This site on a flowering-plant ELMO domain-containing protein posed a problem of mixed chemistry: its largely helical surface combined oily side chains and glycine backbone with acidic and basic groups. A binder had to cover the nonpolar parts without leaving polar groups buried and unpaired. All structures and binding effects described here were computed, and none has been checked by experiment.

Target sequence: MGWQGPDPSTDFRGGGFISLENLIFFAQKYPESFQRLLHKQDGTRAEWEYPFAVAGINISFLLAQMLDLQSGKPTSLAGIRFLEWLGEDERAFDNLYCVAFQMLDAQWLAKRASYMDFNDVLKSTRTQLERELALEDVFGVRDLPAYNLLRR

Starting binder, an 88-residue minibinder: MSVAEEFIELEREAARELEGGLLGEVIERYLRRAERLAREGDEEALRREIRKQRRMWLRVIYYALPVMSEEVQERAERILAELRRELQ

The binder faced the site mainly with helices 2 and 3. Each mutant was made from the running best, initially this starting design, and compared with it. Residues belong to the binder unless marked as the target's.

## Mutant 1: E77Q

E77Q was predicted to be tolerated, with essentially no change. Neither glutamate nor glutamine at this helix 4 position made lasting contact with the target, so the charge appeared unimportant. The starting design remained the running best.

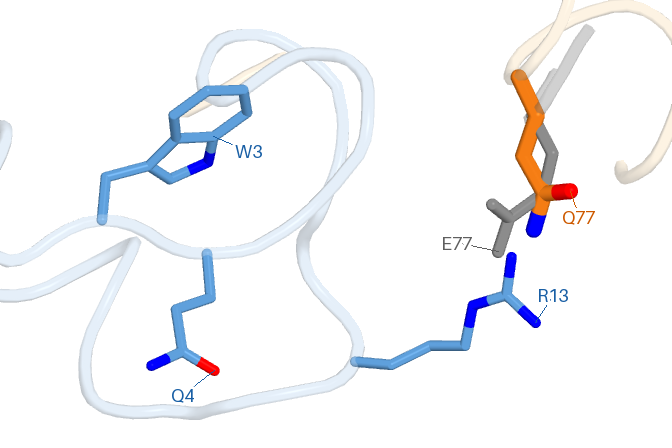
E77Q near target Trp3, Gln4 and Arg13, with the old side chain gray, the new one orange and target residues blue. In every panel, a dashed line is a polar contact in that particular model; the text goes by what most predictions agree on, which may be fewer bonds.

## Mutant 2: L23S

L23S made predicted affinity much lower and was discarded. Leu23, in helix 2, had rested against target Gly72 and Leu83. Serine added a hydrogen bond to the backbone of target Gly72 but lost target Leu83, suggesting that the polar bond was poor compensation for leucine's nonpolar bulk.

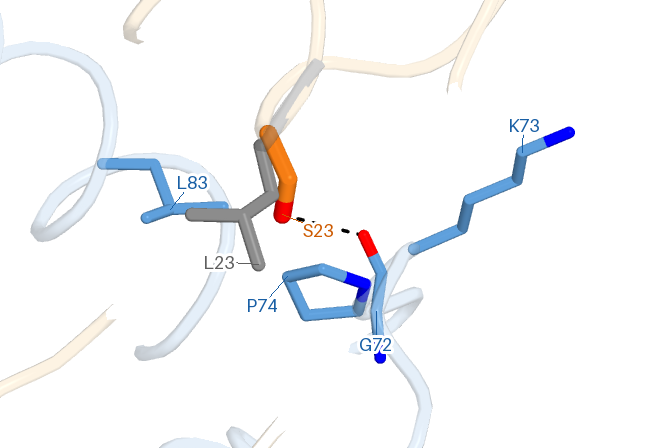
L23S with target Gly72, Lys73, Pro74 and Leu83.

## Mutant 3: L18D + R55D + Y63V + V67Y

L18D + R55D + Y63V + V67Y was predicted to be very damaging. Asp18 formed a salt bridge with target Lys73, while Asp55 paired with target Arg91 instead of Arg55's partner, target Asp94. In helix 3, Val63 traded tyrosine's contact with target Ala64 for target Gln70, and Tyr67 settled against target Gln70 and Ser71. Leu23 also lost target Leu83. The new charge pairs did not rescue the set, which was dropped with no single cause established.

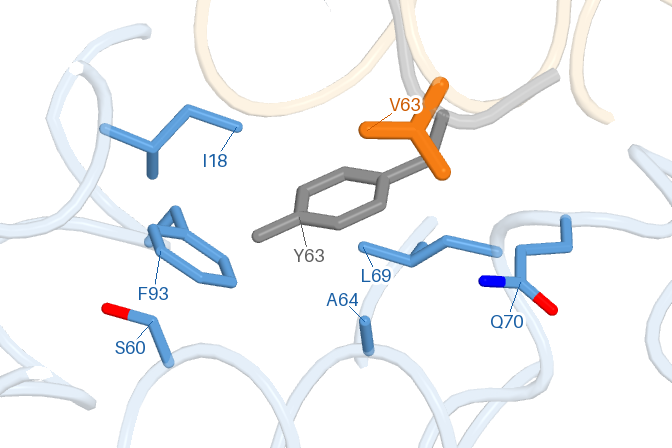
Y63V with target Ile18, Ser60, Ala64, Leu69, Gln70 and Phe93.

## Mutant 4: R55K + V60R + Q73E + E77D

With R55K + V60R + Q73E + E77D, the binder was far less likely to bind, by the model, and was set aside. It could not be placed reliably on the target. Val60 had nestled among target Leu69, Phe82, Leu86 and Phe93, where a long, charged arginine would probably fit badly. That made V60R the leading suspect, though it was not isolated: Lys55 kept its position's charge, and positions 73 and 77 had lain outside the interface.

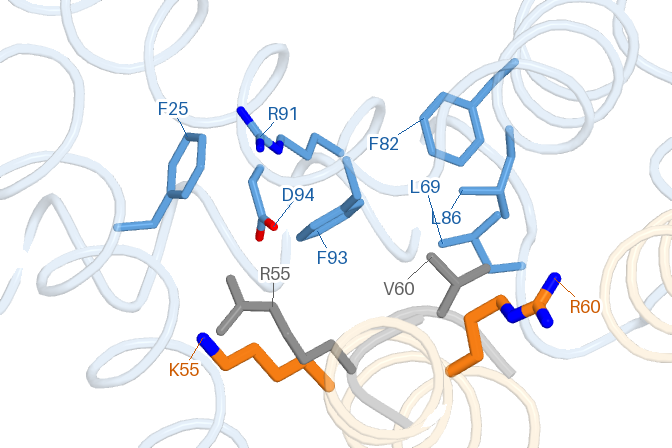
V60R and R55K with target Phe25, Leu69, Phe82, Leu86, Arg91, Phe93 and Asp94.

## Mutant 5: E19Q

The predicted effect of E19Q was neutral, and the running best stood. Glu19, in the loop after helix 1, had only grazed target Lys73. Glutamine gave up that contact, implying that the acid had contributed little.

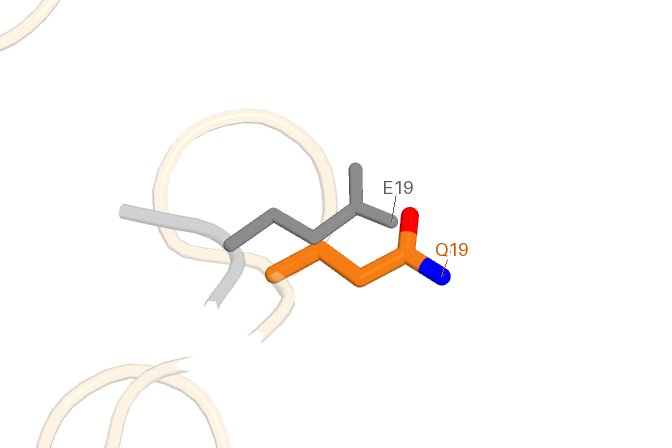
E19Q, with no target residue close enough to draw.

## Mutant 6: L46A

L46A lowered predicted affinity and was not kept. Neither side chain at this helix 3 position engaged the target, and Tyr62 even gained a hydrogen bond to the backbone of target Arg13. The contacts did not explain the loss; poorer packing within the binder was one possibility.

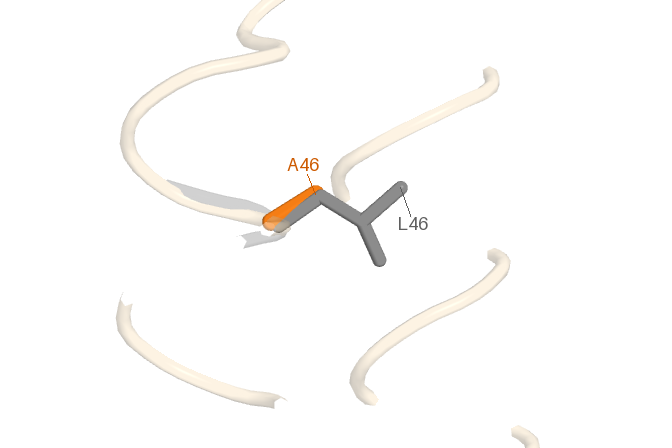
L46A, with no target residue in drawing range.

## Mutant 7: R55N

R55N left predicted affinity about level and was not adopted. Arg55 had bridged to target Asp94 while sitting near the like charge of target Arg91. Asparagine merely brushed the latter, so losing an attraction and a repulsion together may have balanced out. Leu58 and Tyr62 also picked up target Phe12.

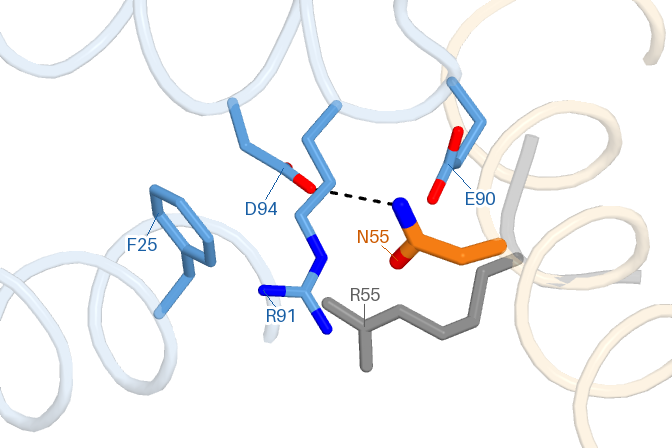
R55N with target Phe25, Glu90, Arg91 and Asp94.

## Mutant 8: L18I + L23V + L58M + E77A

For L18I + L23V + L58M + E77A, the predicted effect was strongly negative, and the set was discarded. No dependable bound arrangement emerged. Of the replaced residues, only Leu23 had been firmly engaged. Valine is shorter and less comfortable in a helix, so it may have bridged target Gly72 and Leu83 poorly, although the other substitutions could have contributed.

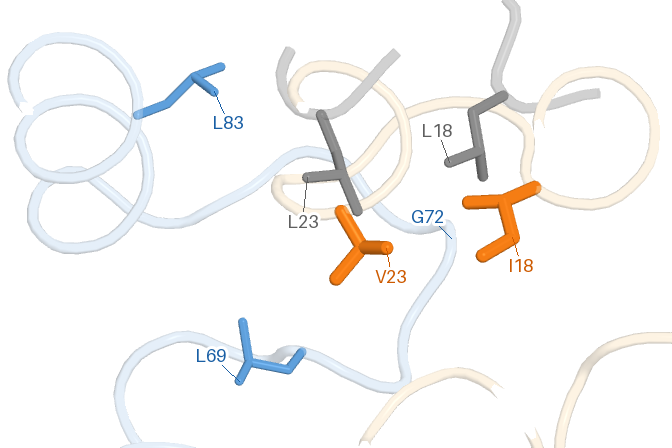
L23V and L18I with target Leu69, Gly72 and Leu83.

## Mutant 9: R29A

R29A was predicted to be tolerated, without enough benefit to displace the running best. From helix 2, Arg29 had hydrogen-bonded to the backbone of target Gly87 and formed a salt bridge with target Glu88. Alanine did neither. Such links may be worth little when water can readily replace them.

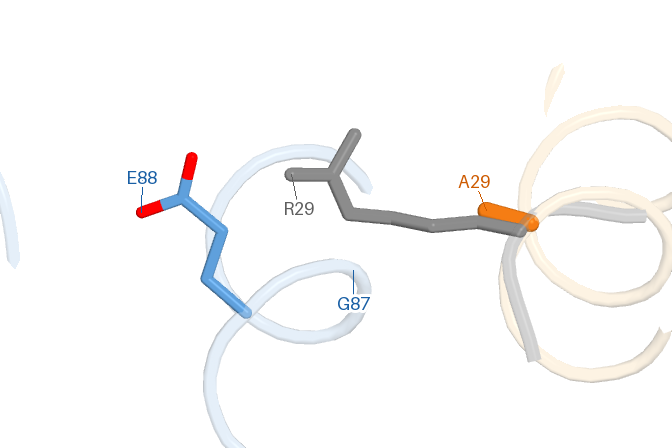
R29A with target Gly87 and Glu88.

## Mutant 10: E19A + R29K + Y30L + A64S

Predicted affinity for E19A + R29K + Y30L + A64S was far lower, and none was carried forward. Ser64 gained a hydrogen bond to the backbone of target Leu69, but Ala19, Lys29 and Leu30 made no stable contact, and Val26 lost target Leu86 and Gly87. Tyr30 had hydrogen-bonded to the backbone of target Leu86 and Glu90. Since positions 19 and 29 had accepted other substitutions, suspicion fell on Y30L.

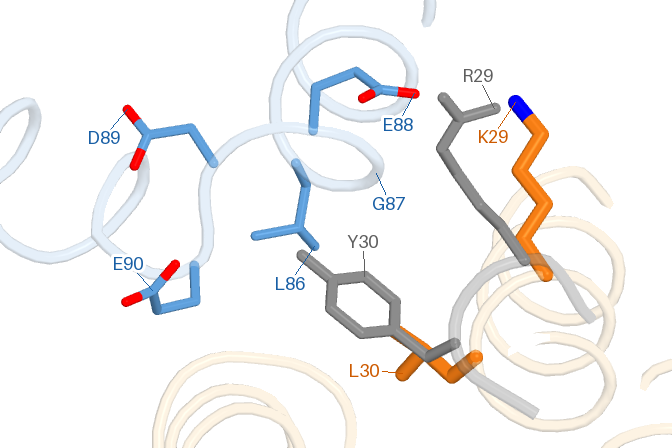
Y30L and R29K with target Leu86, Gly87, Glu88, Asp89 and Glu90.

## Mutant 11: Y30F

Y30F was predicted to be severely damaging and was dropped. Removing only the hydroxyl cost both the backbone hydrogen bonding and the ring's contact with target Gly87 and Glu90. Val26 and Arg29 lost interactions too. The hydroxyl therefore seemed to hold this stretch of helix 2 against the target, a job that leucine could not have done either.

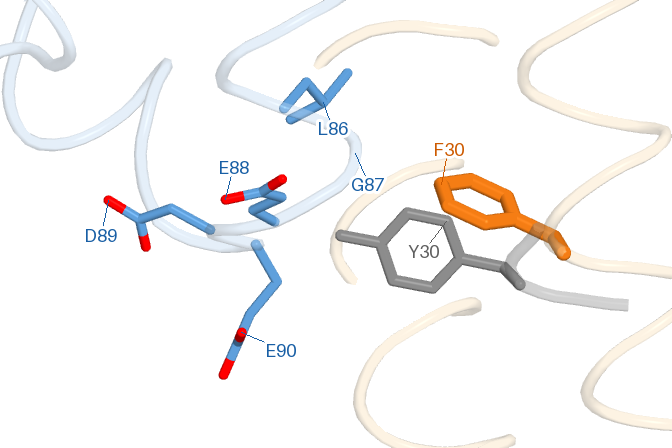
Y30F with target Leu86, Gly87, Glu88, Asp89 and Glu90.

## Mutant 12: L31R

L31R was predicted to be advantageous and became the running best. Neither residue at this helix 2 position held a contact with the target, though Leu18 now lay more firmly against target Gly72. An indirect effect on the binder's shape was plausible, but the contacts gave no clear explanation.

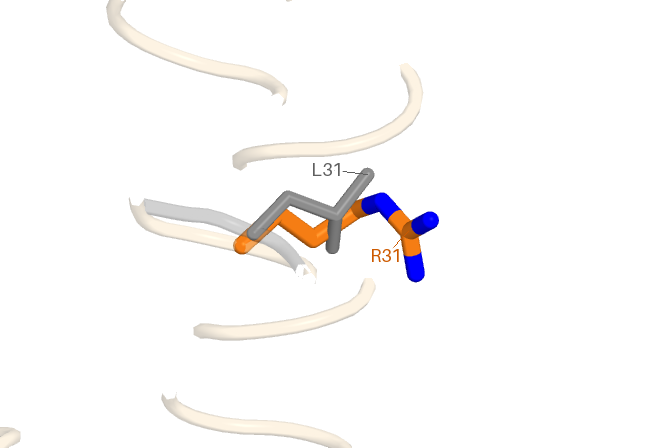
L31R, with no target residue near enough to show.

## Mutant 13: L22A + R29K + E74A + L83A

L22A + R29K + E74A + L83A raised predicted affinity, and all joined L31R in the running best. Ala22 kept leucine's contact with target Leu83 but lost target Ile80. Lys29 preserved arginine's links to target Gly87 and Glu88, while binder positions 74 and 83, in helix 4, stayed off the interface. Tyr30 gained packing against target Leu86, and Arg84 reached target Phe17. Smaller side chains may have let the helices settle differently, but no substitution could be credited alone.

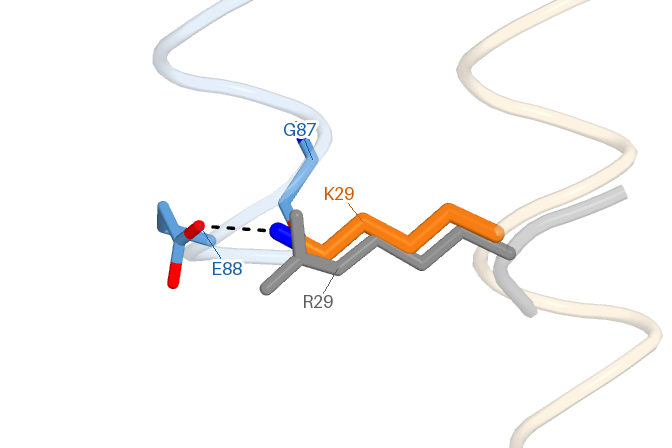
R29K with target Gly87 and Glu88.

## Mutant 14: R59I

With R59I, the binder was about as likely to bind, by the model, so Arg59 stayed. In helix 3, arginine had formed salt bridges with target Glu21 and Asp94. Isoleucine lost them but lay against target Ile18, Glu21 and Phe93, while Arg55 paired with target Asp94. Nonpolar contact and a neighbor's charge apparently made up the difference.

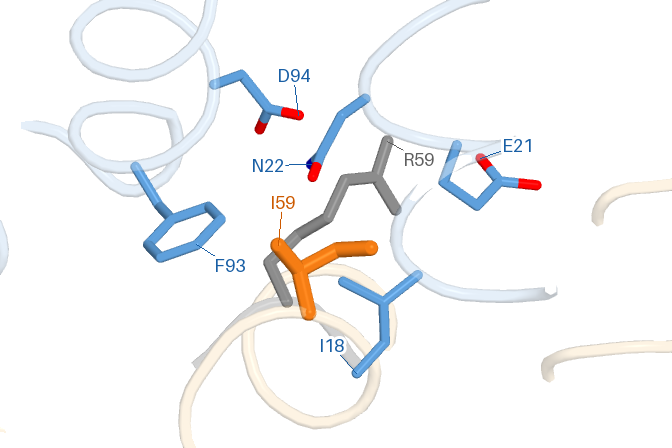
R59I with target Ile18, Glu21, Asn22, Phe93 and Asp94.

## Mutant 15: G21S + A22R + L23P + Y62R

G21S + A22R + L23P + Y62R had a sharply negative predicted effect and was discarded. Ser21 hydrogen-bonded to the backbone of target Gly72, Arg22 bridged to target Glu84, and Arg62 remained peripheral. Pro23 kept leucine's partners and added target Pro74. However, Leu18 lost target Gly72, Glu19 lost its backbone hydrogen bond to target Lys73, and Tyr30's packing on target Leu86 disappeared. Proline, or the loss of flexible Gly21, may have distorted the entry to helix 2.

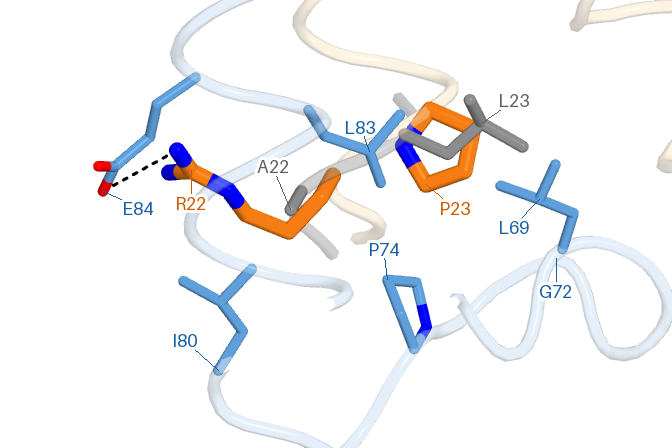
L23P and A22R with target Leu69, Gly72, Pro74, Ile80, Leu83 and Glu84.

## Mutant 16: E19P

E19P was predicted to be damaging and was not kept. Glu19's backbone hydrogen bond to target Lys73 gave way to a glancing contact. Proline lacks an amide hydrogen and restricts the loop, which could explain why it cost something when glutamine had not.

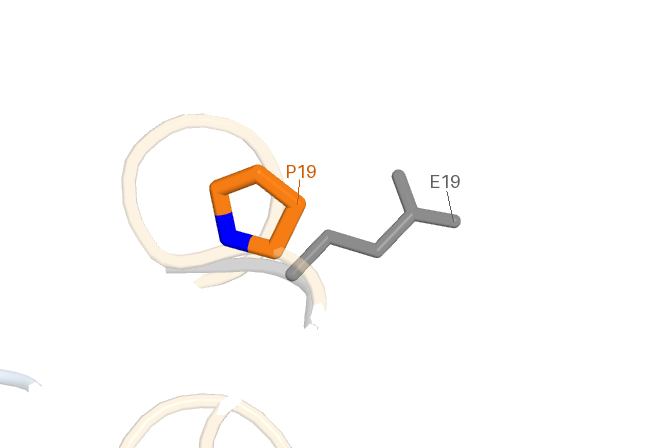
E19P, with no target residue close enough to appear.

## What the target wants

The best design overall was mutant 13, carrying L22A + R29K + L31R + E74A + L83A. Its predicted affinity was much higher than the starting design's, and its interface was modeled with confidence.

Final sequence: MSVAEEFIELEREAARELEGGALGEVIEKYRRRAERLAREGDEEALRREIRKQRRMWLRVIYYALPVMSEEVQARAERILAEARRELQ

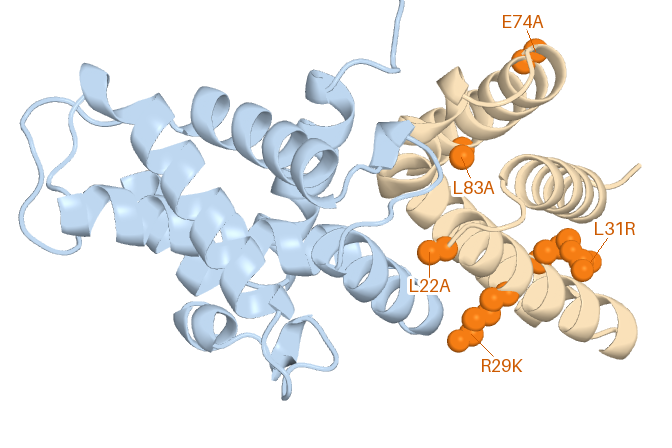
The whole final complex, with the target pale blue, the binder pale orange and side chains that differ from the start as orange spheres.

The predictions favored Leu23 across target Gly72 and Leu83, and Tyr30 with its hydroxyl directed at the backbone of target Leu86 and Glu90. Single substitutions supported both. Val26, Met56, Val60 and Tyr63 supplied nonpolar cover around target Leu69, Phe82, Leu83, Leu86 and Phe93, though their individual worth was not isolated.

Salt bridges were more negotiable: positions 29, 55 and 59 each accepted an uncharged residue. Away from the interface, the predictions favored Arg31 and keeping Leu46. They argued against shrinking Leu23, removing Tyr30's hydroxyl or placing proline at 19 and, less certainly, against proline at 23 or a charge at 60.